An arginine near the end of the target's last helix gives this site its character: it is a strong positive charge set beside a greasy surface. The target is IS1 transposase from Deinococcus, an enzyme of the family that moves DNA segments from place to place; the chain shown may be only one of its domains. The structures and binding effects described here are all computed, not measured, and may be mistaken.

Target sequence: MQTGTVCMTPPEEVVIELDEMWTFVAKKKQTRWIWIALERSTRRVLAWVLGDRSEQTAFKLWERLPLSLEQRLKGTFCTDLWRAYDEPLLGVKRLTRKGETNHVERLNCTLRQRLGRLVRKSLSFSKTDEMLEASLTLAFHRYNLSR

The binder is a small helical protein of 73 residues.

Starting binder sequence: PPFKNDDDFLEFLRELQEAFRRAEEGRKPPNAPPIDWDAFANRDFRDIDFDALSEDQLWELLERGEDLYIDSQ

Computed backbone of the complex, before any changes:
């Protein structure tokens, strides 16, 4: 499990908020996106992915969720209308109403504040996925400990 | 300085990740002594016994390490 977090929520009560946030990348060859899956009841991050803004990255996020098959089939998955979620969430209960992703959006704001200093002030910080992933791993760990 | 290059900082972050993982498996140490920040700023981070630090101290170490890394850029 990527975050070390086990989801013990009864399958029919599982509600997952999904969102993606661009990270600042100097005018280099690619934009990086941080994808987050947050469990509403515990406010914990269950999975995250650093990647592009594609369907392939959305599949990676889905695959990383520490959920049983029953939790996936009976749970509710809240996203915006981004098309990358269409195939990964096909056949599950998906909600796209305004307000259904408020908690993960608030986390995105917090994460942007914490990482912004490193991204803006280090010439080399955002040049490799390894450095950004190491920093994100610690940031998500800190967040989950406070939940 | 604790980091000669980016690989040192990356290793530092990974050592912190492992220290947090080990702390989740056990109790945090009682009343750990304060961190000697002058020593940290002037010596190799590999001299640090991460397991002797409380979880709060590991977070302080991360924040100070980030500051030193940024200042070296």
């Amino acid at each position: 499990m990527q975050t070390g977090t086990v989801c013990m929520t009864p399958p029919e009560e599982v509600v997952i908020e999904l969102d993606e946030m661009w990270t600042f990348v100097a005018k280099k060859k690619q934009t990086r996106w941080i994808w987050i899956a947050l469990e509403r009841s515990t406010r914990r991050v269950l999975a995250w992915v650093l990647g592009d803004r594609s369907e392939q990255t959305a599949f990676k996020l889905w695959e990383r969720l520490p959920l049983s098959l029953e939790q996936r089939l009976k749970g509710t998955f809240c996203t915006d209308l981004w098309r990358a979620y269409d195939e990964p969430l096909l056949g599950v209960k998906r909600l796209t109403r305004k307000g259904e992703t408020n908690h993960v959006e608030r986390l995105n704001c917090t994460l942007r504040q914490r990482l912004g200093r490193l991204v803006r002030k280090s010439l080399s910080f955002s040049k490799t996925d390894e450095m950004l992933e190491a920093s994100l791993t610690l940031a998500f760990h800190r967040y989950n400990l406070s939940r | 300085p604790p980091f000669k290059n980016d690989d040192d900082f990356l290793e530092f972050l990974r050592e912190l990740q492992e220290a947090f993982r080990r702390a989740e498996e056990g109790r945090k140490p009682p009343n750990a002594p304060p961190i000697d920040w002058d020593a940290f700023a002037n010596r190799d981070f590999r001299d640090i016994d991460f397991d002797a630090l409380s979880e709060d101290q590991l977070w302080e170490l991360l924040e100070r390490g980030e500051d030193l890394y940024i200042d070296s850029q």

The arginine is R142 of the target. Two more, R114 and R117, add to the positive charge, while the target's L118, M131, A134, L138 and L145 supply the greasy surface. K127 lies in a loop, and E130 is an acidic exception. The binder meets this site with two helices. From its first helix, F9, L10, L13, L16 and F20 lie against the greasy surface, with D6 near one end and Q17 and E24 among the later turns. From its third helix, W59 covers the target's H141 and R142, and the acids E63, E66 and D67 face the arginines. Y69, I70 and Q73 complete the contact. In each candidate below, one binder residue is changed and the result is compared with the baseline, the best design so far.

The first candidate carries F20L, on the binder's first helix. The position with F20L is this: it is predicted to bind the target better than the starting design, and it becomes the baseline. F20 rests on the target's L138 and H141, whereas the smaller L20 only grazes them. Nearby, L16 loses its contact with L138, and Q17 loses its hydrogen bond to the backbone of A134. The modelled contacts therefore shrink, and they do not explain the gain.

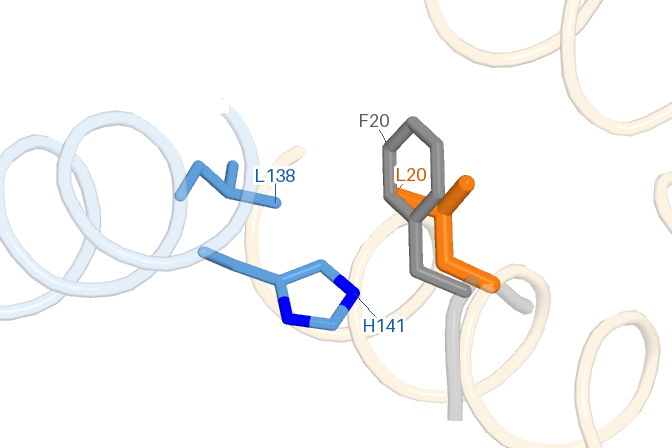
Close-up of F20L beside the target's L138 and H141, with the old side chain in gray, the new one in orange and the target's residues in blue. Here and below, any dashes link polar atoms that lie close in one sampled model; only those that persist from model to model count as bonds in the text.

The next candidate carries W59D, on the third helix. Carrying W59D, the binder is predicted to bind far worse than the baseline, which stays as it is. W59 spreads over the target's L138, H141, R142 and L145. D59 keeps only R142, now through a salt bridge, although L20 and E24 gain contact with H141 and L62 gains contact with R142. A likely reason is that one charge pair does not repay the loss of a broad aromatic surface.

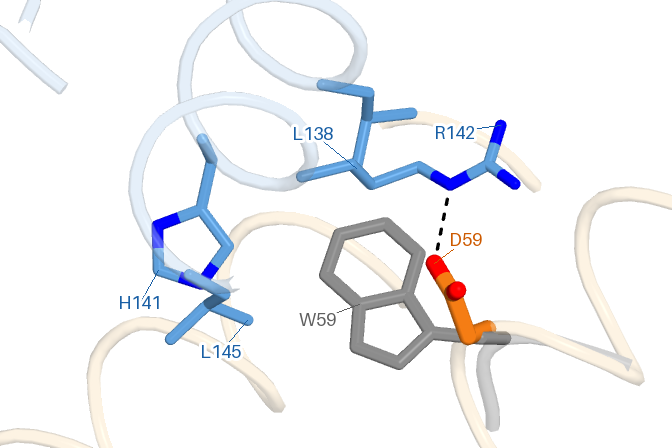
Close-up of W59D with the target's L138, H141, R142 and L145.

At position 17, on the first helix, the change is Q17L. For the Q17L candidate, predicted affinity falls relative to the baseline, which is kept. Q17 touches the target's T137 and L138, while L17 touches A134 instead, and the whole pose shifts. L13 exchanges L138 for M131, W59 exchanges R142 for T137, and E63 gains contact with L138. E24 also loses its hydrogen bond to H141. The loss may come from this rearrangement, which gives up established contacts.

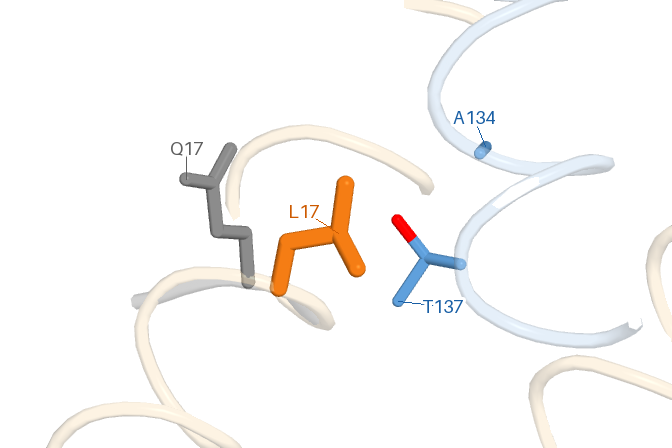
Close-up of Q17L near the target's A134 and T137, with the old binder laid onto the new pose.

D6, near the start of the first helix, is replaced in the D6R candidate. In short, D6R is predicted to bind the target far worse, and the baseline stands. D6 forms a salt bridge with the target's K127 and also rests on M131. With R6, the modelling settles on no trustworthy arrangement, so no new contacts can be described. The probable fault is charge: arginine places a positive group where the target already has one.

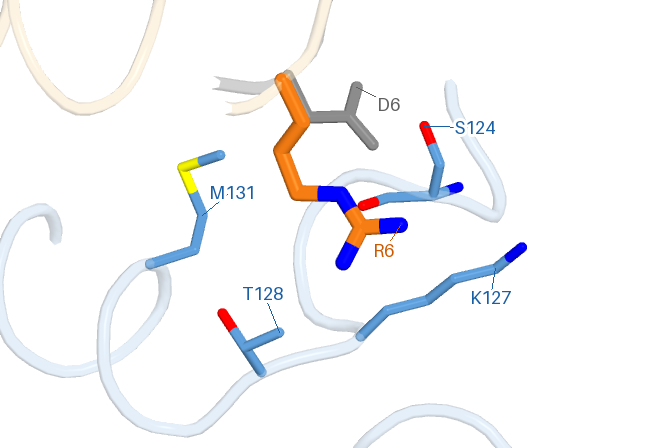
Close-up of D6R around the target's S124, K127, T128 and M131.

The E66P candidate alters the third helix. Carrying E66P, the binder is expected to bind far worse than the baseline, which remains in place. E66 makes a salt bridge with the target's R117 and lies against L118. The model gives no dependable pose for P66. Proline removes the acid and also tends to disrupt a helix, so either effect may contribute.

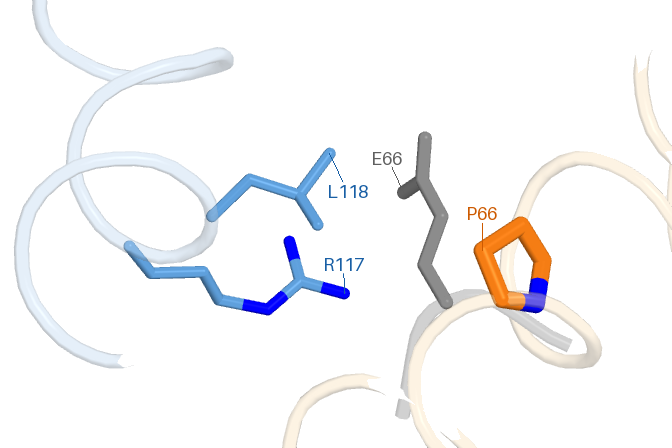
Close-up of E66P near the target's R117 and L118, with the variant laid onto the earlier design's pose.

Position 59 is changed again, this time with W59Y. For the W59Y candidate, predicted affinity falls relative to the baseline, which is retained. Y59 still rests on the target's R142, and it gains hydrogen bonds to H141 and to the backbone of R142. What it gives up is W59's contact with L138 and L145. Tyrosine is aromatic but smaller than tryptophan, and the lost greasy contact probably outweighs the new polar ones.

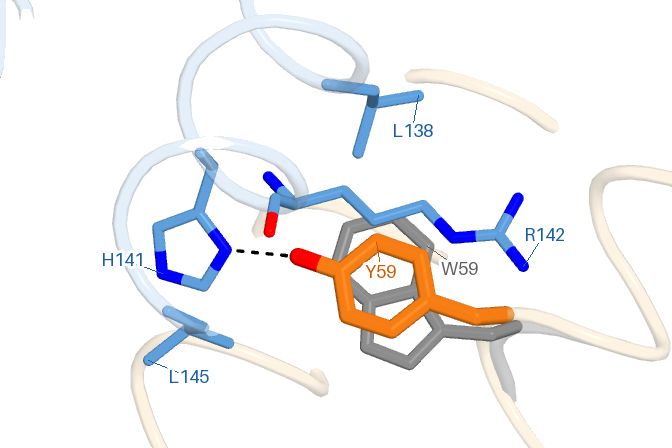
Close-up of W59Y with the target's L138, H141, R142 and L145.

L16A shortens a side chain on the first helix. The L16A candidate is predicted to bind the target far worse, so the baseline is unchanged. In the baseline, L16 has no lasting contact with the target, and with A16 no reliable pose emerges. Target contacts therefore cannot account for the result. Leucine's larger greasy side chain may instead help hold the binder itself together, but the model does not establish this.

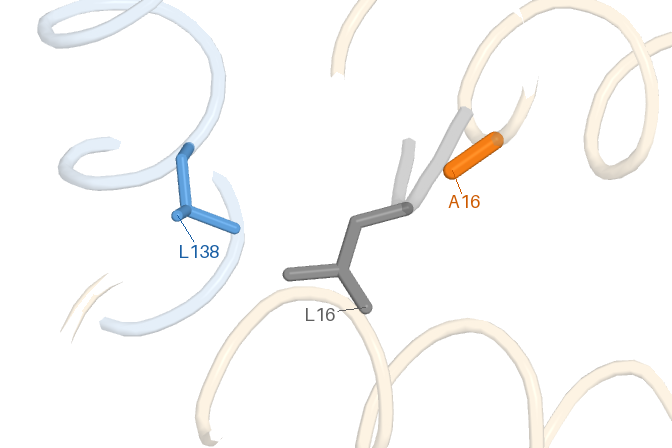
Close-up of L16A near the target's L138.

Y69S affects the far end of the third helix. Carrying Y69S, the binder is modelled as binding far worse than the baseline, which is kept. Y69 rests on the target's L118 and M131, but S69 barely reaches L118. E66 loses its contact with L118 as well. D6 gains hydrogen bonds to S122 and to the backbone of L123, along with contact with L123 itself. These additions apparently do not make up for the loss of a large aromatic side chain.

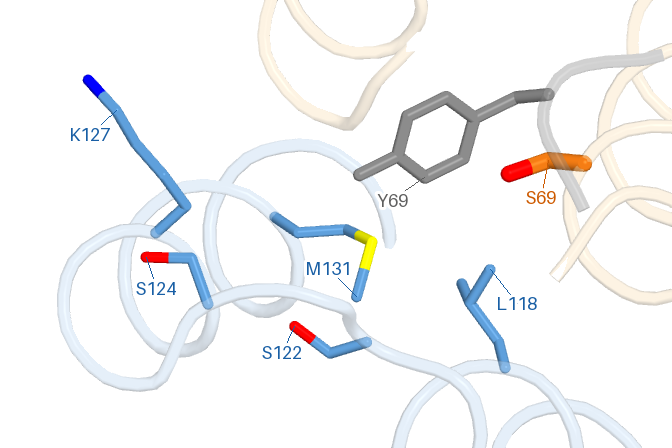
Close-up of Y69S with the target's L118, S122, S124, K127 and M131.

E63W places a tryptophan among the acids of the third helix. For the E63W candidate, predicted affinity falls far below that of the baseline, which stands. E63 forms a salt bridge with the target's R142, and W63 yields no pose that can be trusted. Tryptophan is bulky and uncharged, so it cannot supply the negative charge that E63 offers the arginine. That loss is a plausible cause.

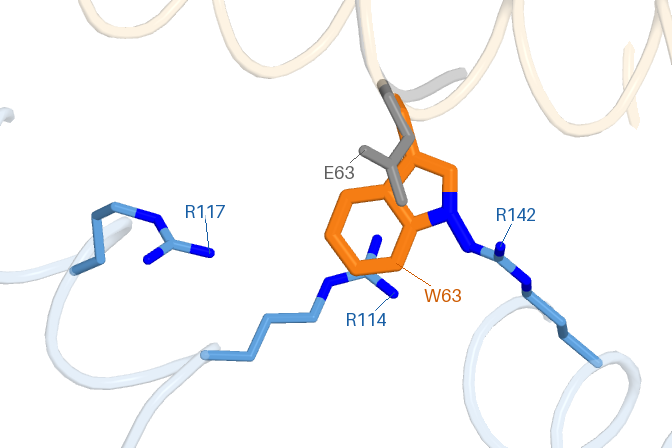
Close-up of E63W near the target's R114, R117 and R142.

The same position is changed once more with E63D. As for E63D, it is predicted to bind the target better, and it becomes the baseline, joining L20. D63 keeps the salt bridge with the target's R142 and adds one with R114. In exchange, E66 loses its contact with L118. The shorter acid preserves the negative charge, and its pairing with a second arginine may explain the gain.

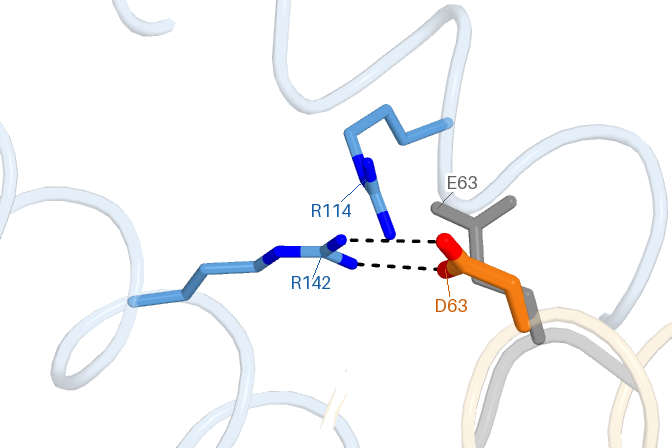
Close-up of E63D between the target's R114 and R142.

D6F puts an aromatic residue at position 6. Carrying D6F, the binder is predicted to bind far worse than the baseline, which is unchanged. In this baseline's model, D6 touches the target's F125 and M131, while F6 retains only M131. E66 gains a salt bridge with R114 and contact with L118, as Y69 loses its own contact with L118. F6 lacks the negative charge that can pair with nearby K127, which may be part of the cost.

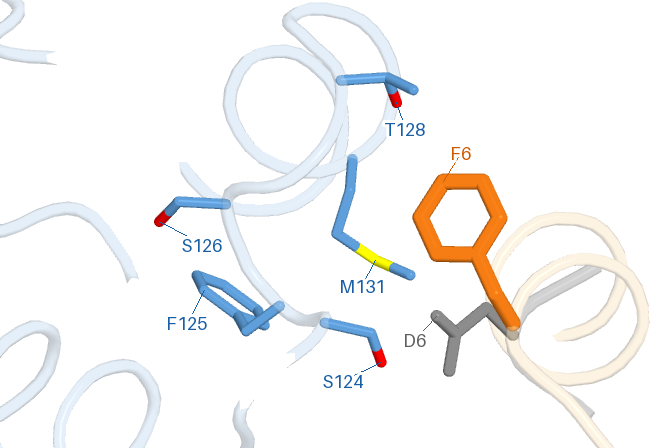
Close-up of D6F around the target's S124, F125, S126, T128 and M131.

W59D is now tried on the baseline that carries L20 and D63. For this W59D candidate, predicted affinity again falls far below the baseline, which is retained. D59 contacts only the target's R142, through a salt bridge, and gives up L138, H141 and L145. The pose shifts: D6 pairs with K127 and L20 reaches H141, but E24 loses its hydrogen bond to H141, Y69 its contact with L118, and I70 its contact with R117. The small acid again seems a poor substitute for the broad aromatic ring system.

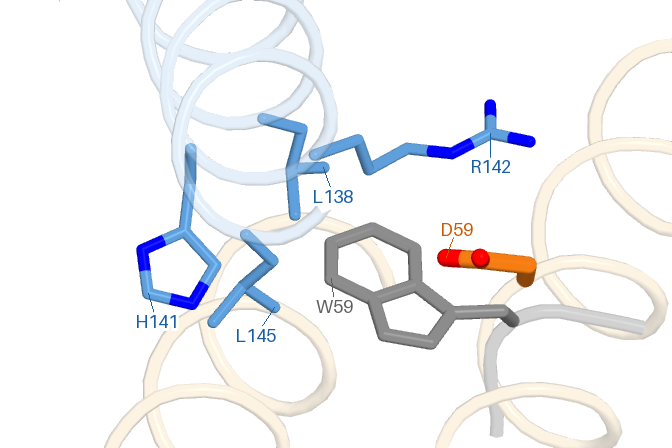
Close-up of W59D on the newer baseline, with the target's L138, H141, R142 and L145.

Y69S is also tried on this baseline. Here Y69S is predicted to bind the target worse, and the baseline is kept. Y69 rests on the target's L118, whereas S69 has no lasting contact with the target. Serine is small and polar, so it probably cannot replace the tyrosine's reach across a greasy surface.

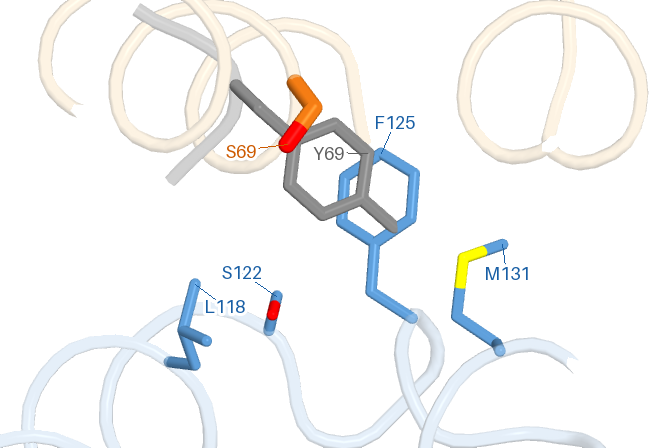
Close-up of Y69S on the newer baseline, with the target's L118, S122, F125 and M131.

L13I exchanges one greasy residue for another on the first helix. Carrying L13I, the binder is predicted to bind far worse than the baseline, which stays in place. I13 touches the target's A134 and L138, just as L13 does. Elsewhere, F9 loses M131 and Y69 loses L118, while D6 gains a salt bridge with K127 and Q73 a hydrogen bond to it. The contacts at position 13 do not explain so large a loss; the differently branched side chain may disturb its surroundings.

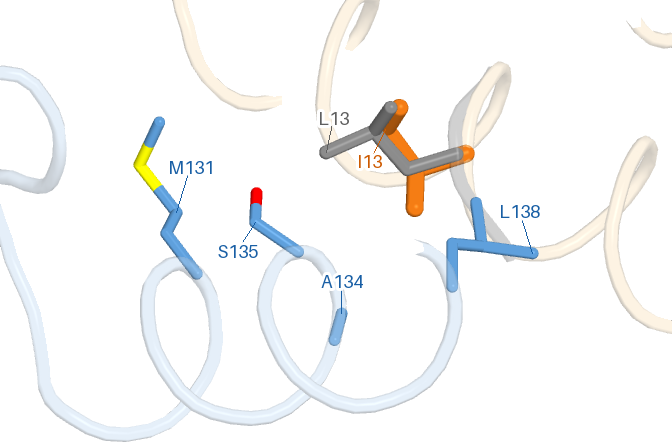
Close-up of L13I with the target's M131, A134, S135 and L138.

L10E introduces an acid on the first helix. For the L10E candidate, predicted affinity falls relative to the baseline, which remains. L10 lies across the target's E130 and M131, but E10 touches only E130. D6 and E66 gain salt bridges with K127 and R117, while Y69 loses L118 and I70 loses R117. The likely problem is an acid set against the target's own acid, with the greasy contact to M131 lost as well.

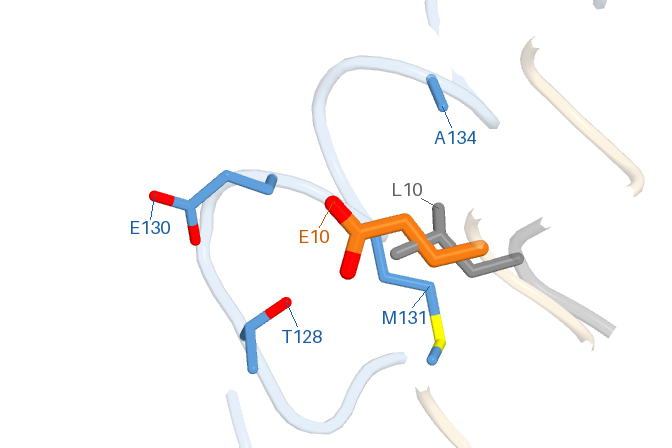
Close-up of L10E near the target's T128, E130, M131 and A134.

Position 17 is revisited with Q17I. The Q17I candidate is predicted to bind the target better, and it becomes the baseline. Q17 touches only the target's L138 in this model, while I17 touches A134, T137 and L138. D6 gains a salt bridge with K127, and E66 gains salt bridges with R114 and R117, although Y69 loses L118. The wider greasy contact at position 17 probably helps, though the changes elsewhere may share in the effect.

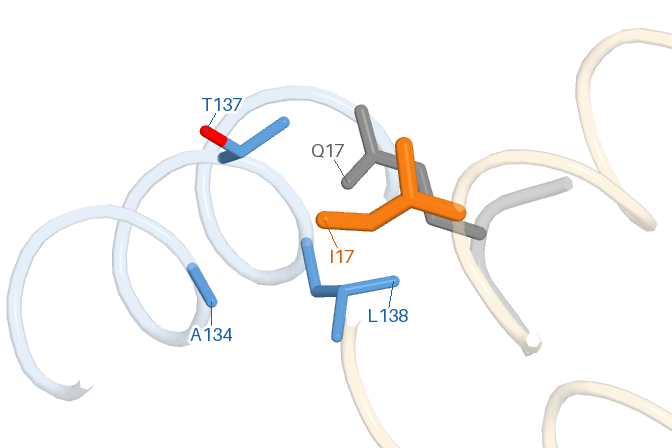
Close-up of Q17I with the target's A134, T137 and L138.

The best design overall is this Q17I candidate, which combines F20L, E63D and Q17I. It is predicted to bind far better than the starting design, through an interface modelled with confidence.

Final binder sequence: PPFKNDDDFLEFLRELIEALRRAEEGRKPPNAPPIDWDAFANRDFRDIDFDALSEDQLWELLDRGEDLYIDSQ

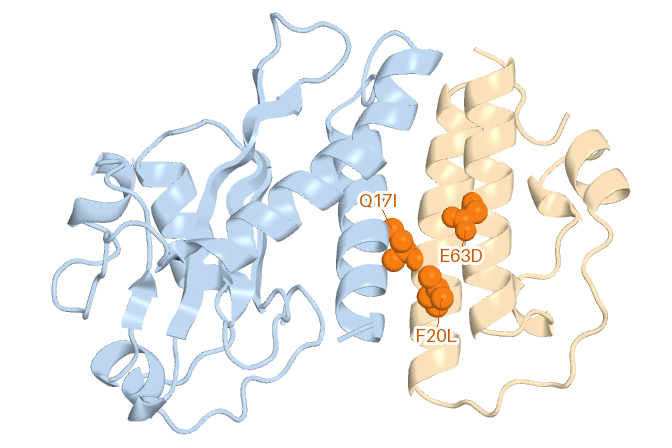
The whole final complex, with the target in pale blue, the binder in pale orange, and the side chains at positions 17, 20 and 63 that differ from the start shown as orange spheres.

The predictions favor a binder that matches the target's two characters, greasy and positively charged. Against L138, H141, R142 and L145, position 59 wants tryptophan: tyrosine loses ground and aspartate loses far more. Against R114 and R142, position 63 wants an acid, with aspartate favored over glutamate. E66 and D67 also pair with the arginines, but D67 is never varied, and proline at 66 tests the helix as much as the charge. Position 6 favors aspartate near K127, and both arginine and phenylalanine fare badly there.

Along the first helix, the target's greasy surface wants carefully shaped greasy side chains. Leucine is favored at positions 10 and 13, and isoleucine at 17, where leucine fares worse on an earlier baseline. Leucine is also preferred at 20 and 16, for reasons the contacts leave open. Tyrosine at 69 is worth keeping, since serine loses in both settings. The predictions advise against positive charge near K127, an acid facing E130, small polar replacements for the large aromatics, and proline within the third helix. They also caution that one greasy residue cannot be freely exchanged for another, even when its listed contacts look the same.